# A nanobody against a Pontibacillus competence protein

A glutamate on a β-strand, two positions from a tyrosine, was the most distinctive residue of this site on a competence protein from Pontibacillus. The target sequence may represent only one domain of the protein. All structures and outcomes here were computed, and no experiment supports them.

Target: MNKNNEILTLEKDIVTPSTMVLAPYHHEWYQATIIDRYAGEIYSEETTSKIIESSCLHWSSAPEGIRRAMRFQLGFHKKSPLAIQPELDLFGFPTISPEQFGCYWIFPRHVWKKGGDKNRSYIIFRNQVRMEFPISYYVLNKQYQRTCEIYFKYKMAIAEQ

Starting nanobody: QVQLVESGGGLVQAGGSLRLSCAASGRISSLANIGWFRQAQGKEREFVATINWIIGAEYYTNSVKGRFTISRDDATNTVYLQMNSLKPEDTAIYYCAAKELTRGRYRFFRTDPDYWGQGTQVTVSS

This is the structural model for those sequences.
């Protein structure tokens, strides 16, 4: 019998094309939660920022991965959307500046419905998971739209090759 | 080390609403998820809904999506299940259940809860 019903464990905590949300987590030994469309909740001792950086380095060749990780770092104090791996449709946006505690990363490809008011927002994902975020709907929607525009530009550029 | 106490069950007409409460006490910080299962007479216990205790992610079984809403109140350590548009097939004993946060990296609440409440009867008449 294998490892007492253990699920396969990744050597590094990274986001994948099935990641819906990367959430900060306030716990004595966990710092983040990856909310996956299929695997559920994956807890990590790494910060959300470290997970994003590692993901950039993991999904691309060394020159490209380093470039994407550096782009993340240059936007660390801003709310910059990020193309982690465009060929895998792996694009995400932060809810607030990643340098701030409490920053979530949301992956638009998994979004089905969204809404909210001036104080809070929510998303219903395509697998029907629902989650609320402590930012206004205006901010959430703006970040979502910015990220979708980046995705579209990448896909149009690739299609014209 | 966690106790779960349900309340709010009862008899309601089809189309009506009920709100179930689950008051959690004890070592709450050790929990990953708190949620609801139900068991109709002659059937196996089935997952209904759960909420992650820290990040607030909500999960629902297909038959209740759009009708049931799970929520929590941090001040009272209480989880609620708002049940709207109730149908006779929603008749069941509803159990509050919770899953421990262990040092394992994966959690899947739908199976193997660690703690169970005593249950509260919900009966939906036609």
């Amino acid at each position: 019998m294998n490892k007492n019903n253990e699920i396969l464990t990744l050597e590094k905590d990274i986001v994948t094309p099935s990641t819906m949300v990367l959430a900060p987590y306030h716990h004595e030994w966990y710092q983040a939660t990856i909310i996956d469309r299929y695997a559920g909740e994956i807890y990590s001792e790494e910060t959300t920022s470290k997970i994003i950086e590692s993901s950039c380095l993991h999904w691309s060749s060394a020159p490209e991965g380093i470039r994407r990780a550096m782009r993340f770092q240059l936007g660390f104090h801003k709310k910059s959307p990020l193309a982690i791996q465009p060929e895998l449709d792996l694009f995400g946006f932060p809810t607030i500046s990643p340098e701030q505690f409490g920053c979530y990363w949301i992956f638009p490809r998994h979004v089905w419905k969204k809404g909210g008011d001036k104080n809070r927002s929510y998303i219903i994902f395509r697998n029907q998971v629902r989650m609320e975020f402590p930012i206004s709907y205006y901010v959430l929607n703006k970040q979502y739209q910015r990220t979708c525009e980046i995705y579209f530009k990448y896909k149009m550029a690739i299609a014209e090759q | 080390q966690v106790q779960l106490v349900e309340s709010g069950g009862g008899l309601v007409q089809a189309g009506g609403s009920l709100r179930l409460s689950c008051a959690a006490s004890g070592r709450i910080s050790s929990l990953a998820n708190i949620g609801w299962f139900r068991q109709a007479q002659g059937k196996e216990r089935e997952f209904v809904a759960t909420i992650n205790w820290i990040i607030g992610a909500e999960y629902y079984t297909n038959s209740v999506k759009g009708r049931f809403t799970i929520s929590r109140d941090d001040a009272t350590n209480t989880v609620y299940l708002q049940m709207n548009s109730l149908k006779p097939e929603d008749t069941a004993i509803y159990y509050c259940a919770a899953k421990e946060l262990t040092r394992g990296r994966y959690r899947f609440f739908r199976t193997d809860p660690d703690y169970w409440g005593q249950g509260t009867q919900v009966t939906v008449s036609s």

Residues are numbered sequentially along each chain, not by an antibody scheme. That glutamate, Glu41, and its neighbour Tyr43 met both CDR2 and CDR3 of the starting binder. CDR2 also reached the target strand carrying Arg130 and Met131, while CDR3 lay against the aromatic loop from Tyr25 to Tyr30.

## Trial 1: N52S+I54G

Made together in CDR2, N52S+I54G was predicted to strengthen binding. The binder's Asn52 had packed against target Glu41 and hydrogen-bonded to it and Tyr43, whereas serine kept only the Glu41 bond. Gly54 gave up nearly all of isoleucine's contact with target Tyr25. Smaller residues may have eased crowding, but neither could be credited alone. Both were carried forward.

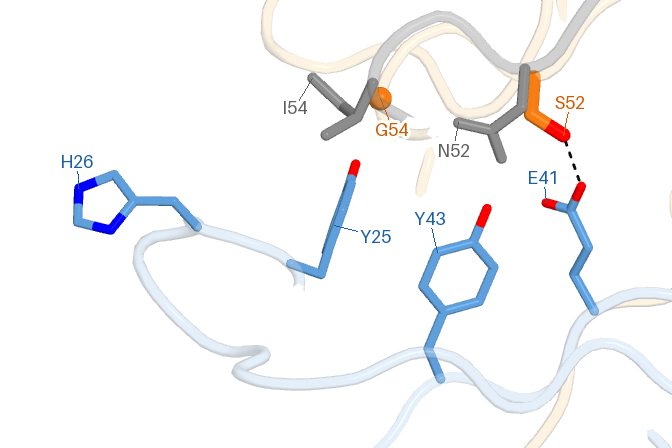
N52S+I54G near target Tyr25, Glu41 and Tyr43, with old side chains gray, new ones orange and target residues blue. The close-ups each come from a single predicted structure, whose polar contacts are dashed; the discussion ignores those that don't recur across predictions.

## Trial 2: I55L

The CDR2 replacement I55L was predicted to be harmless, with no clear gain. Leucine covered the same largely nonpolar patch as isoleucine, formed by target Ala23, Tyr25, Thr33 and Ile35, and also reached Met131. The patch apparently accepted either shape. Ile55 stayed.

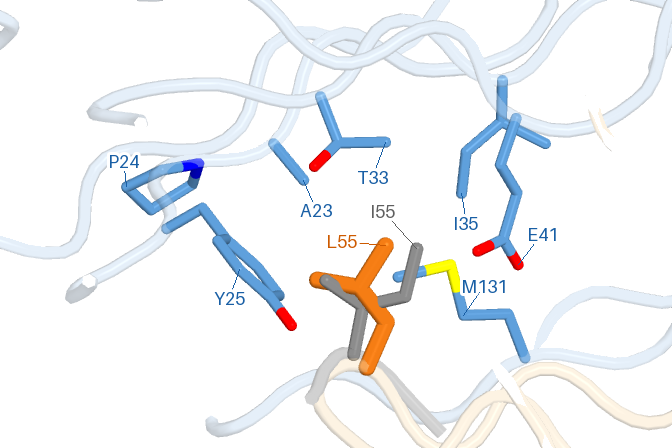
I55L beside target Ala23, Tyr25, Thr33, Ile35 and Met131.

## Trial 3: A57Q

A57Q, also in CDR2, was predicted to destabilize the complex severely. Alanine had sat in light contact with target Ile35, Glu41 and the stretch from Val129 to Met131. Glutamine yielded no reliable binding pose, so its contacts could not be read. A long polar side chain probably did not fit this enclosed spot, and Ala57 was retained.

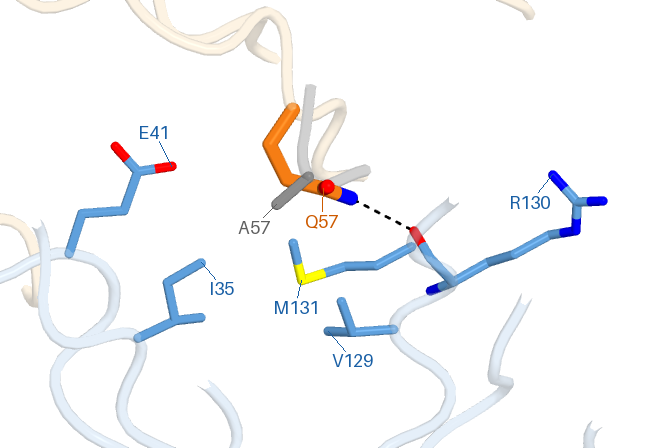
A57Q among target Ile35, Glu41, Val129, Arg130 and Met131.

## Trial 4: Y106R

In CDR3, Y106R was predicted to be helpful. In the best design so far, tyrosine only grazed target Glu41 and Ile42. Arginine packed against Ile42 and formed a salt bridge with target Asp13, so its reach and positive charge likely suited this acidic spot. Arg106 was carried forward.

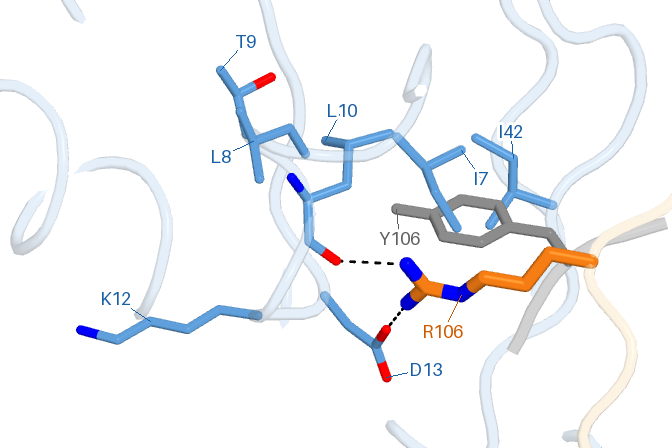
Y106R near target Asp13 and Ile42.

## Trial 5: L101V

Shortening a CDR3 side chain with L101V was predicted to weaken binding. Leucine had nestled among target Tyr25, His27, Tyr30 and Tyr43. Valine reached only Tyr30 and Tyr43, and the binder's Arg106 came away from Ile42. Valine seemed too short to fill this aromatic pocket, and it was not kept.

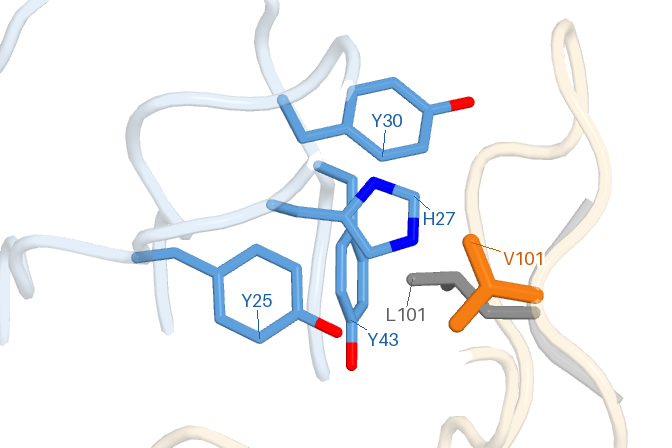
L101V among target Tyr25, His27, Tyr30 and Tyr43.

## Trial 6: L101Y

At the same position, L101Y was predicted to be very harmful. Tyrosine retained leucine's partners and added a hydrogen bond to target Tyr25, but the binder's Arg106 lost both the Asp13 salt bridge and its packing with Ile42. The larger ring may have fitted only by displacing the rest of CDR3. Leu101 remained.

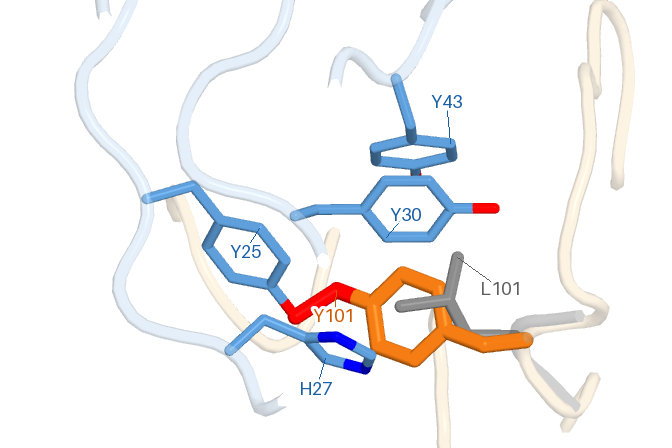
L101Y among target Tyr25, His27, Tyr30 and Tyr43.

## Trial 7: G54S

G54S, in CDR2, was predicted to destabilize the complex. Serine rested against target Tyr25, which glycine had only brushed. The binder's Ile55 traded Tyr25 for Met131, while Leu101 lost target Tyr30 and Arg106 lost Ile42. Even a small side chain here appeared to disturb the seating of both loops, so glycine stayed.

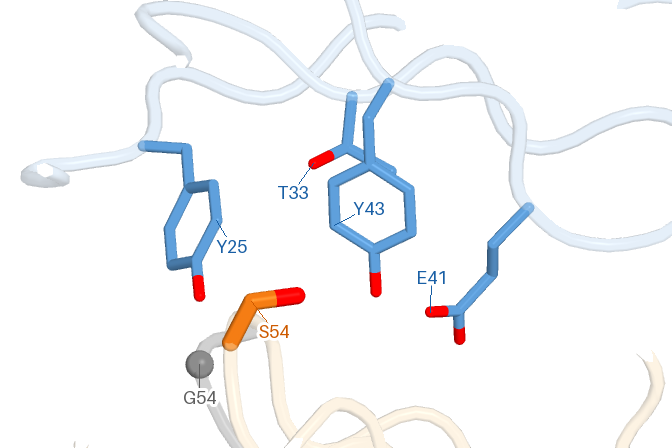
G54S near target Tyr25, Thr33, Glu41 and Tyr43.

## Trial 8: L101G

L101G, in CDR3, was predicted to weaken binding sharply. Glycine made no lasting contact with the aromatic pocket, and the pose moved. The binder's Arg105 took over target Asp13 from Arg106, and new backbone bonds formed to target Glu41 and Tyr43. Meanwhile, binder Thr102 lost its bond to Tyr30 and Ile55 left Ala23. Together with valine and tyrosine, this suggested that leucine's particular size held CDR3 in place, and it was retained.

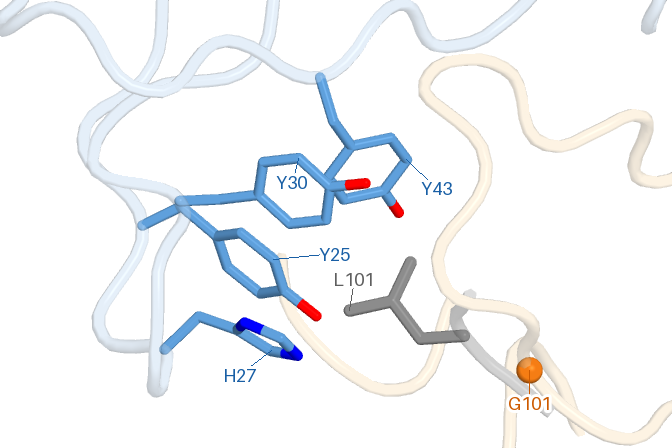
L101G among target Tyr25, His27, Tyr30 and Tyr43.

## Trial 9: A32V+E58G

The pair A32V+E58G, in CDR1 and CDR2 respectively, was predicted to be very harmful. Val32 pressed against target Tyr43, which alanine had scarcely touched. Gly58 kept the backbone hydrogen bond to target Arg130 but lost glutamate's packing and salt bridge there, along with its unfavorable closeness to Glu132. New contacts from binder Thr69 to Arg130 and Phe108 to Tyr43 did not compensate. Losing the salt bridge was a plausible cause, though crowding by valine could not be excluded. Neither replacement was kept.

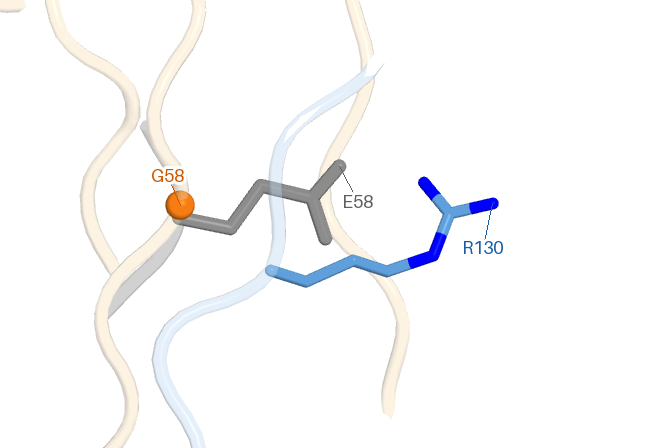
E58G beside target Arg130.

## Trial 10: G54Y+A57S

Within CDR2, G54Y+A57S was predicted to weaken binding. Tyr54 packed against target Tyr25, and Ser57 exchanged alanine's contact with Met131 for a hydrogen bond to Glu41. The binder's Ile55 reached Met131, and Arg106 gained bonds to the target backbone at Glu11 and Tyr43. These added contacts did not explain the decline, although both positions had already responded poorly to larger residues. The pair was dropped.

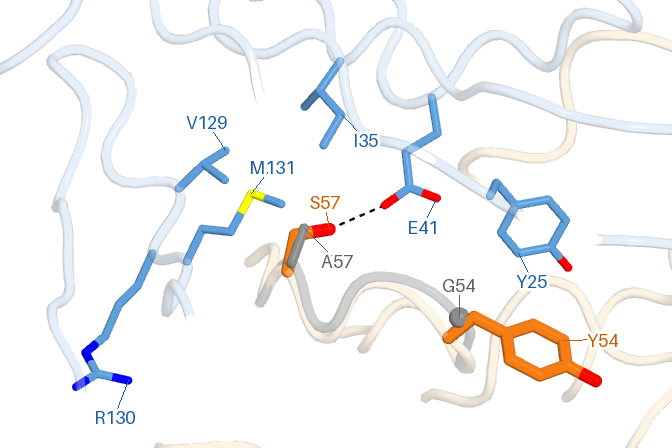
G54Y+A57S near target Tyr25, Ile35, Glu41 and Met131.

## Trial 11: F108Y

F108Y, in CDR3, was predicted to stabilize the complex. Phenylalanine had lain against target Ala39, whereas tyrosine packed against Tyr43 and made a backbone-to-backbone hydrogen bond with Glu41. The binder's Phe109 settled onto Ala39 and Gly40, and Arg106 bonded to the Tyr43 backbone. The new hydroxyl had no evident partner, so the gain probably came from better seating of CDR3 along the strand. Tyr108 was carried forward.

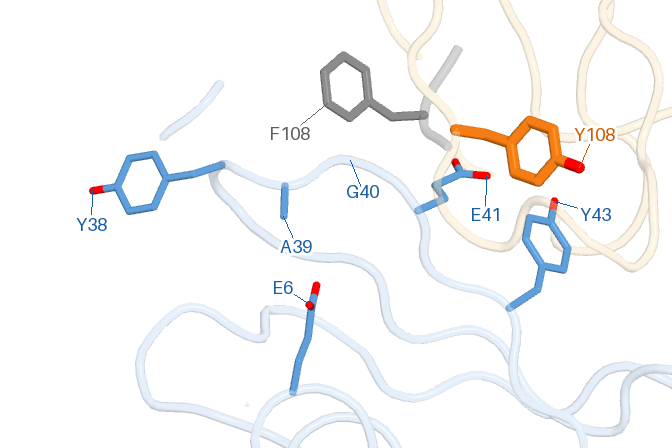
F108Y near target Tyr38, Ala39, Gly40, Glu41 and Tyr43.

## Trial 12: I55L

Tried again with Tyr108 in place, I55L was predicted to leave binding essentially unchanged. This time leucine kept target Tyr25, Thr33 and Ile35 but lost Ala23. The edges of this CDR2 contact seemed to matter little, and isoleucine stayed.

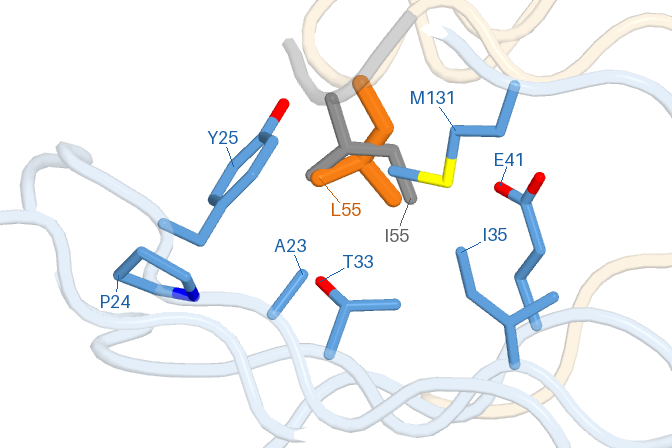
I55L beside target Ala23, Tyr25, Thr33 and Ile35.

## Trial 13: G56P

The CDR2 replacement G56P was predicted to be harmful. Glycine had lightly touched target Arg130 and Met131. Proline packed against the target's Tyr104 and Met131 and made a backbone hydrogen bond with Glu132. The contacts did not account for the loss, but proline's rigid ring may have strained a turn that relied on glycine's flexibility. Gly56 was retained.

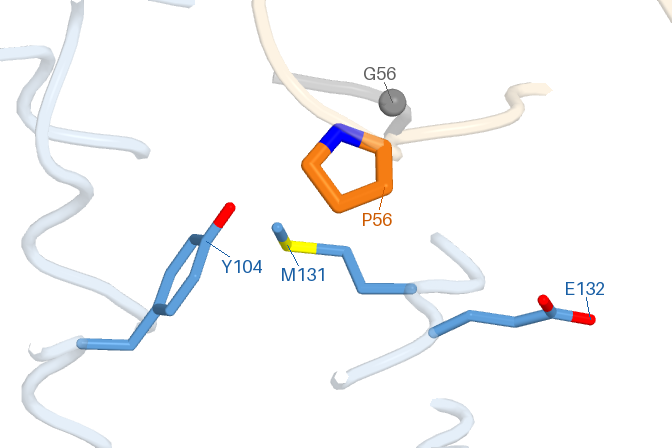
G56P near target Tyr104, Met131 and Glu132.

## Trial 14: A57V+R105L

Combining CDR2 and CDR3 replacements, A57V+R105L was predicted to destabilize the complex greatly. Val57 pressed against target Ile35 and Met131, where alanine had made only light contact. Leu105, like the arginine before it, merely grazed target Tyr30. The binder's Tyr59 lost its packing with Glu41, and Phe109 left Gly40. Crowding at position 57 would agree with the earlier trials, but removing the Arg105 charge may also have contributed. Neither was kept.

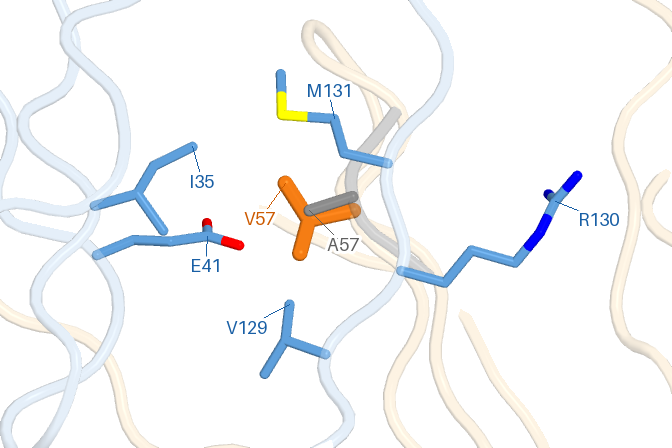
A57V among target Ile35, Glu41, Val129, Arg130 and Met131.

## Trial 15: G56P+G104R

G56P+G104R, replacing a glycine in each of CDR2 and CDR3, was predicted to weaken binding. Pro56 now lay against target Glu132. Arg104 found no steady partner where glycine had brushed target Tyr30, although binder Arg106 gained packing with Tyr43. Because proline alone had already been unfavorable, the effect of Arg104 remained unclear. Both glycines stayed.

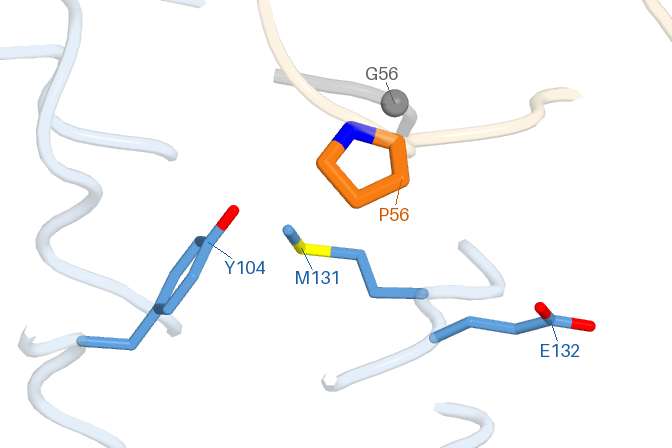
G56P near target Tyr104, Met131 and Glu132.

## Trial 16: N33V

In CDR1, N33V was predicted to be harmful. Asparagine had no persistent contact with the target, and valine only just reached Glu41, while the binder's Tyr59 lost its packing against that glutamate. Asn33 may have supported the neighbouring binder residues, or a nonpolar group may have been a poor match for the carboxylate. The replacement was not kept.

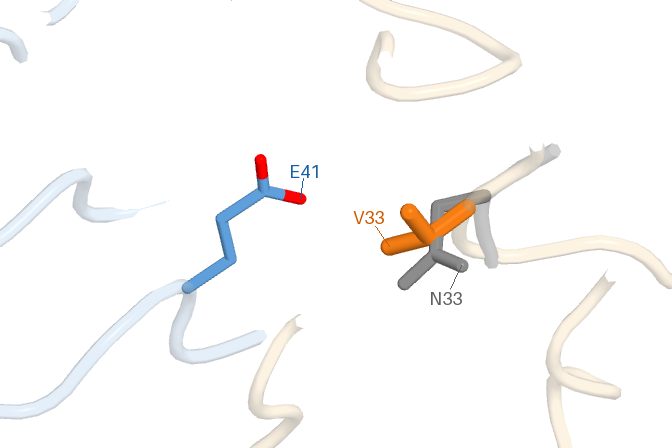
N33V near target Glu41.

## The final design and what the target favors

The best design overall came from trial 11 and carried N52S+I54G+Y106R+F108Y. It was predicted to bind far more strongly than the starting nanobody, with a confidently modelled interface.

Final nanobody: QVQLVESGGGLVQAGGSLRLSCAASGRISSLANIGWFRQAQGKEREFVATISWGIGAEYYTNSVKGRFTISRDDATNTVYLQMNSLKPEDTAIYYCAAKELTRGRRRYFRTDPDYWGQGTQVTVSS

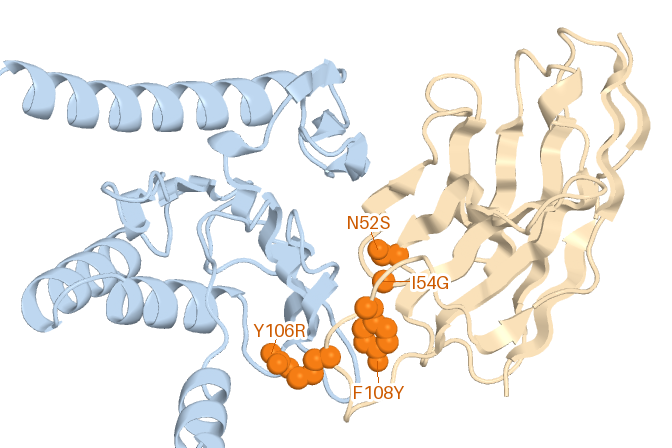
The whole final complex, with the target pale blue, the binder pale orange and side chains that differ from the start as orange spheres.

The predictions favored a binder gripping the target's Glu41 strand from both loops. In CDR2, Ser52 and Tyr59 hydrogen-bonded to Glu41. In CDR3, Arg106 and Tyr108 paired with the strand's backbone, while Tyr108 and Phe109 covered target Tyr43, Ala39 and Gly40 with aromatic rings.

The pocket of target Tyr25, His27, Tyr30 and Tyr43 preferred leucine at binder position 101 to the smaller and larger residues tried. The patch around target Thr33 and Ile35 accepted isoleucine or leucine at 55. The favored design also matched charges, with binder Arg106 against Asp13, Arg103 against Glu45 and Glu58 against Arg130, although only Arg106 was tested on its own.

The predictions argued against side chains at binder position 54, proline at 56, anything larger than alanine at 57 and valine at 33. Extra contacts often accompanied weaker predicted binding, so the modelled preference was for a compact CDR2 that left the existing CDR3 contacts undisturbed.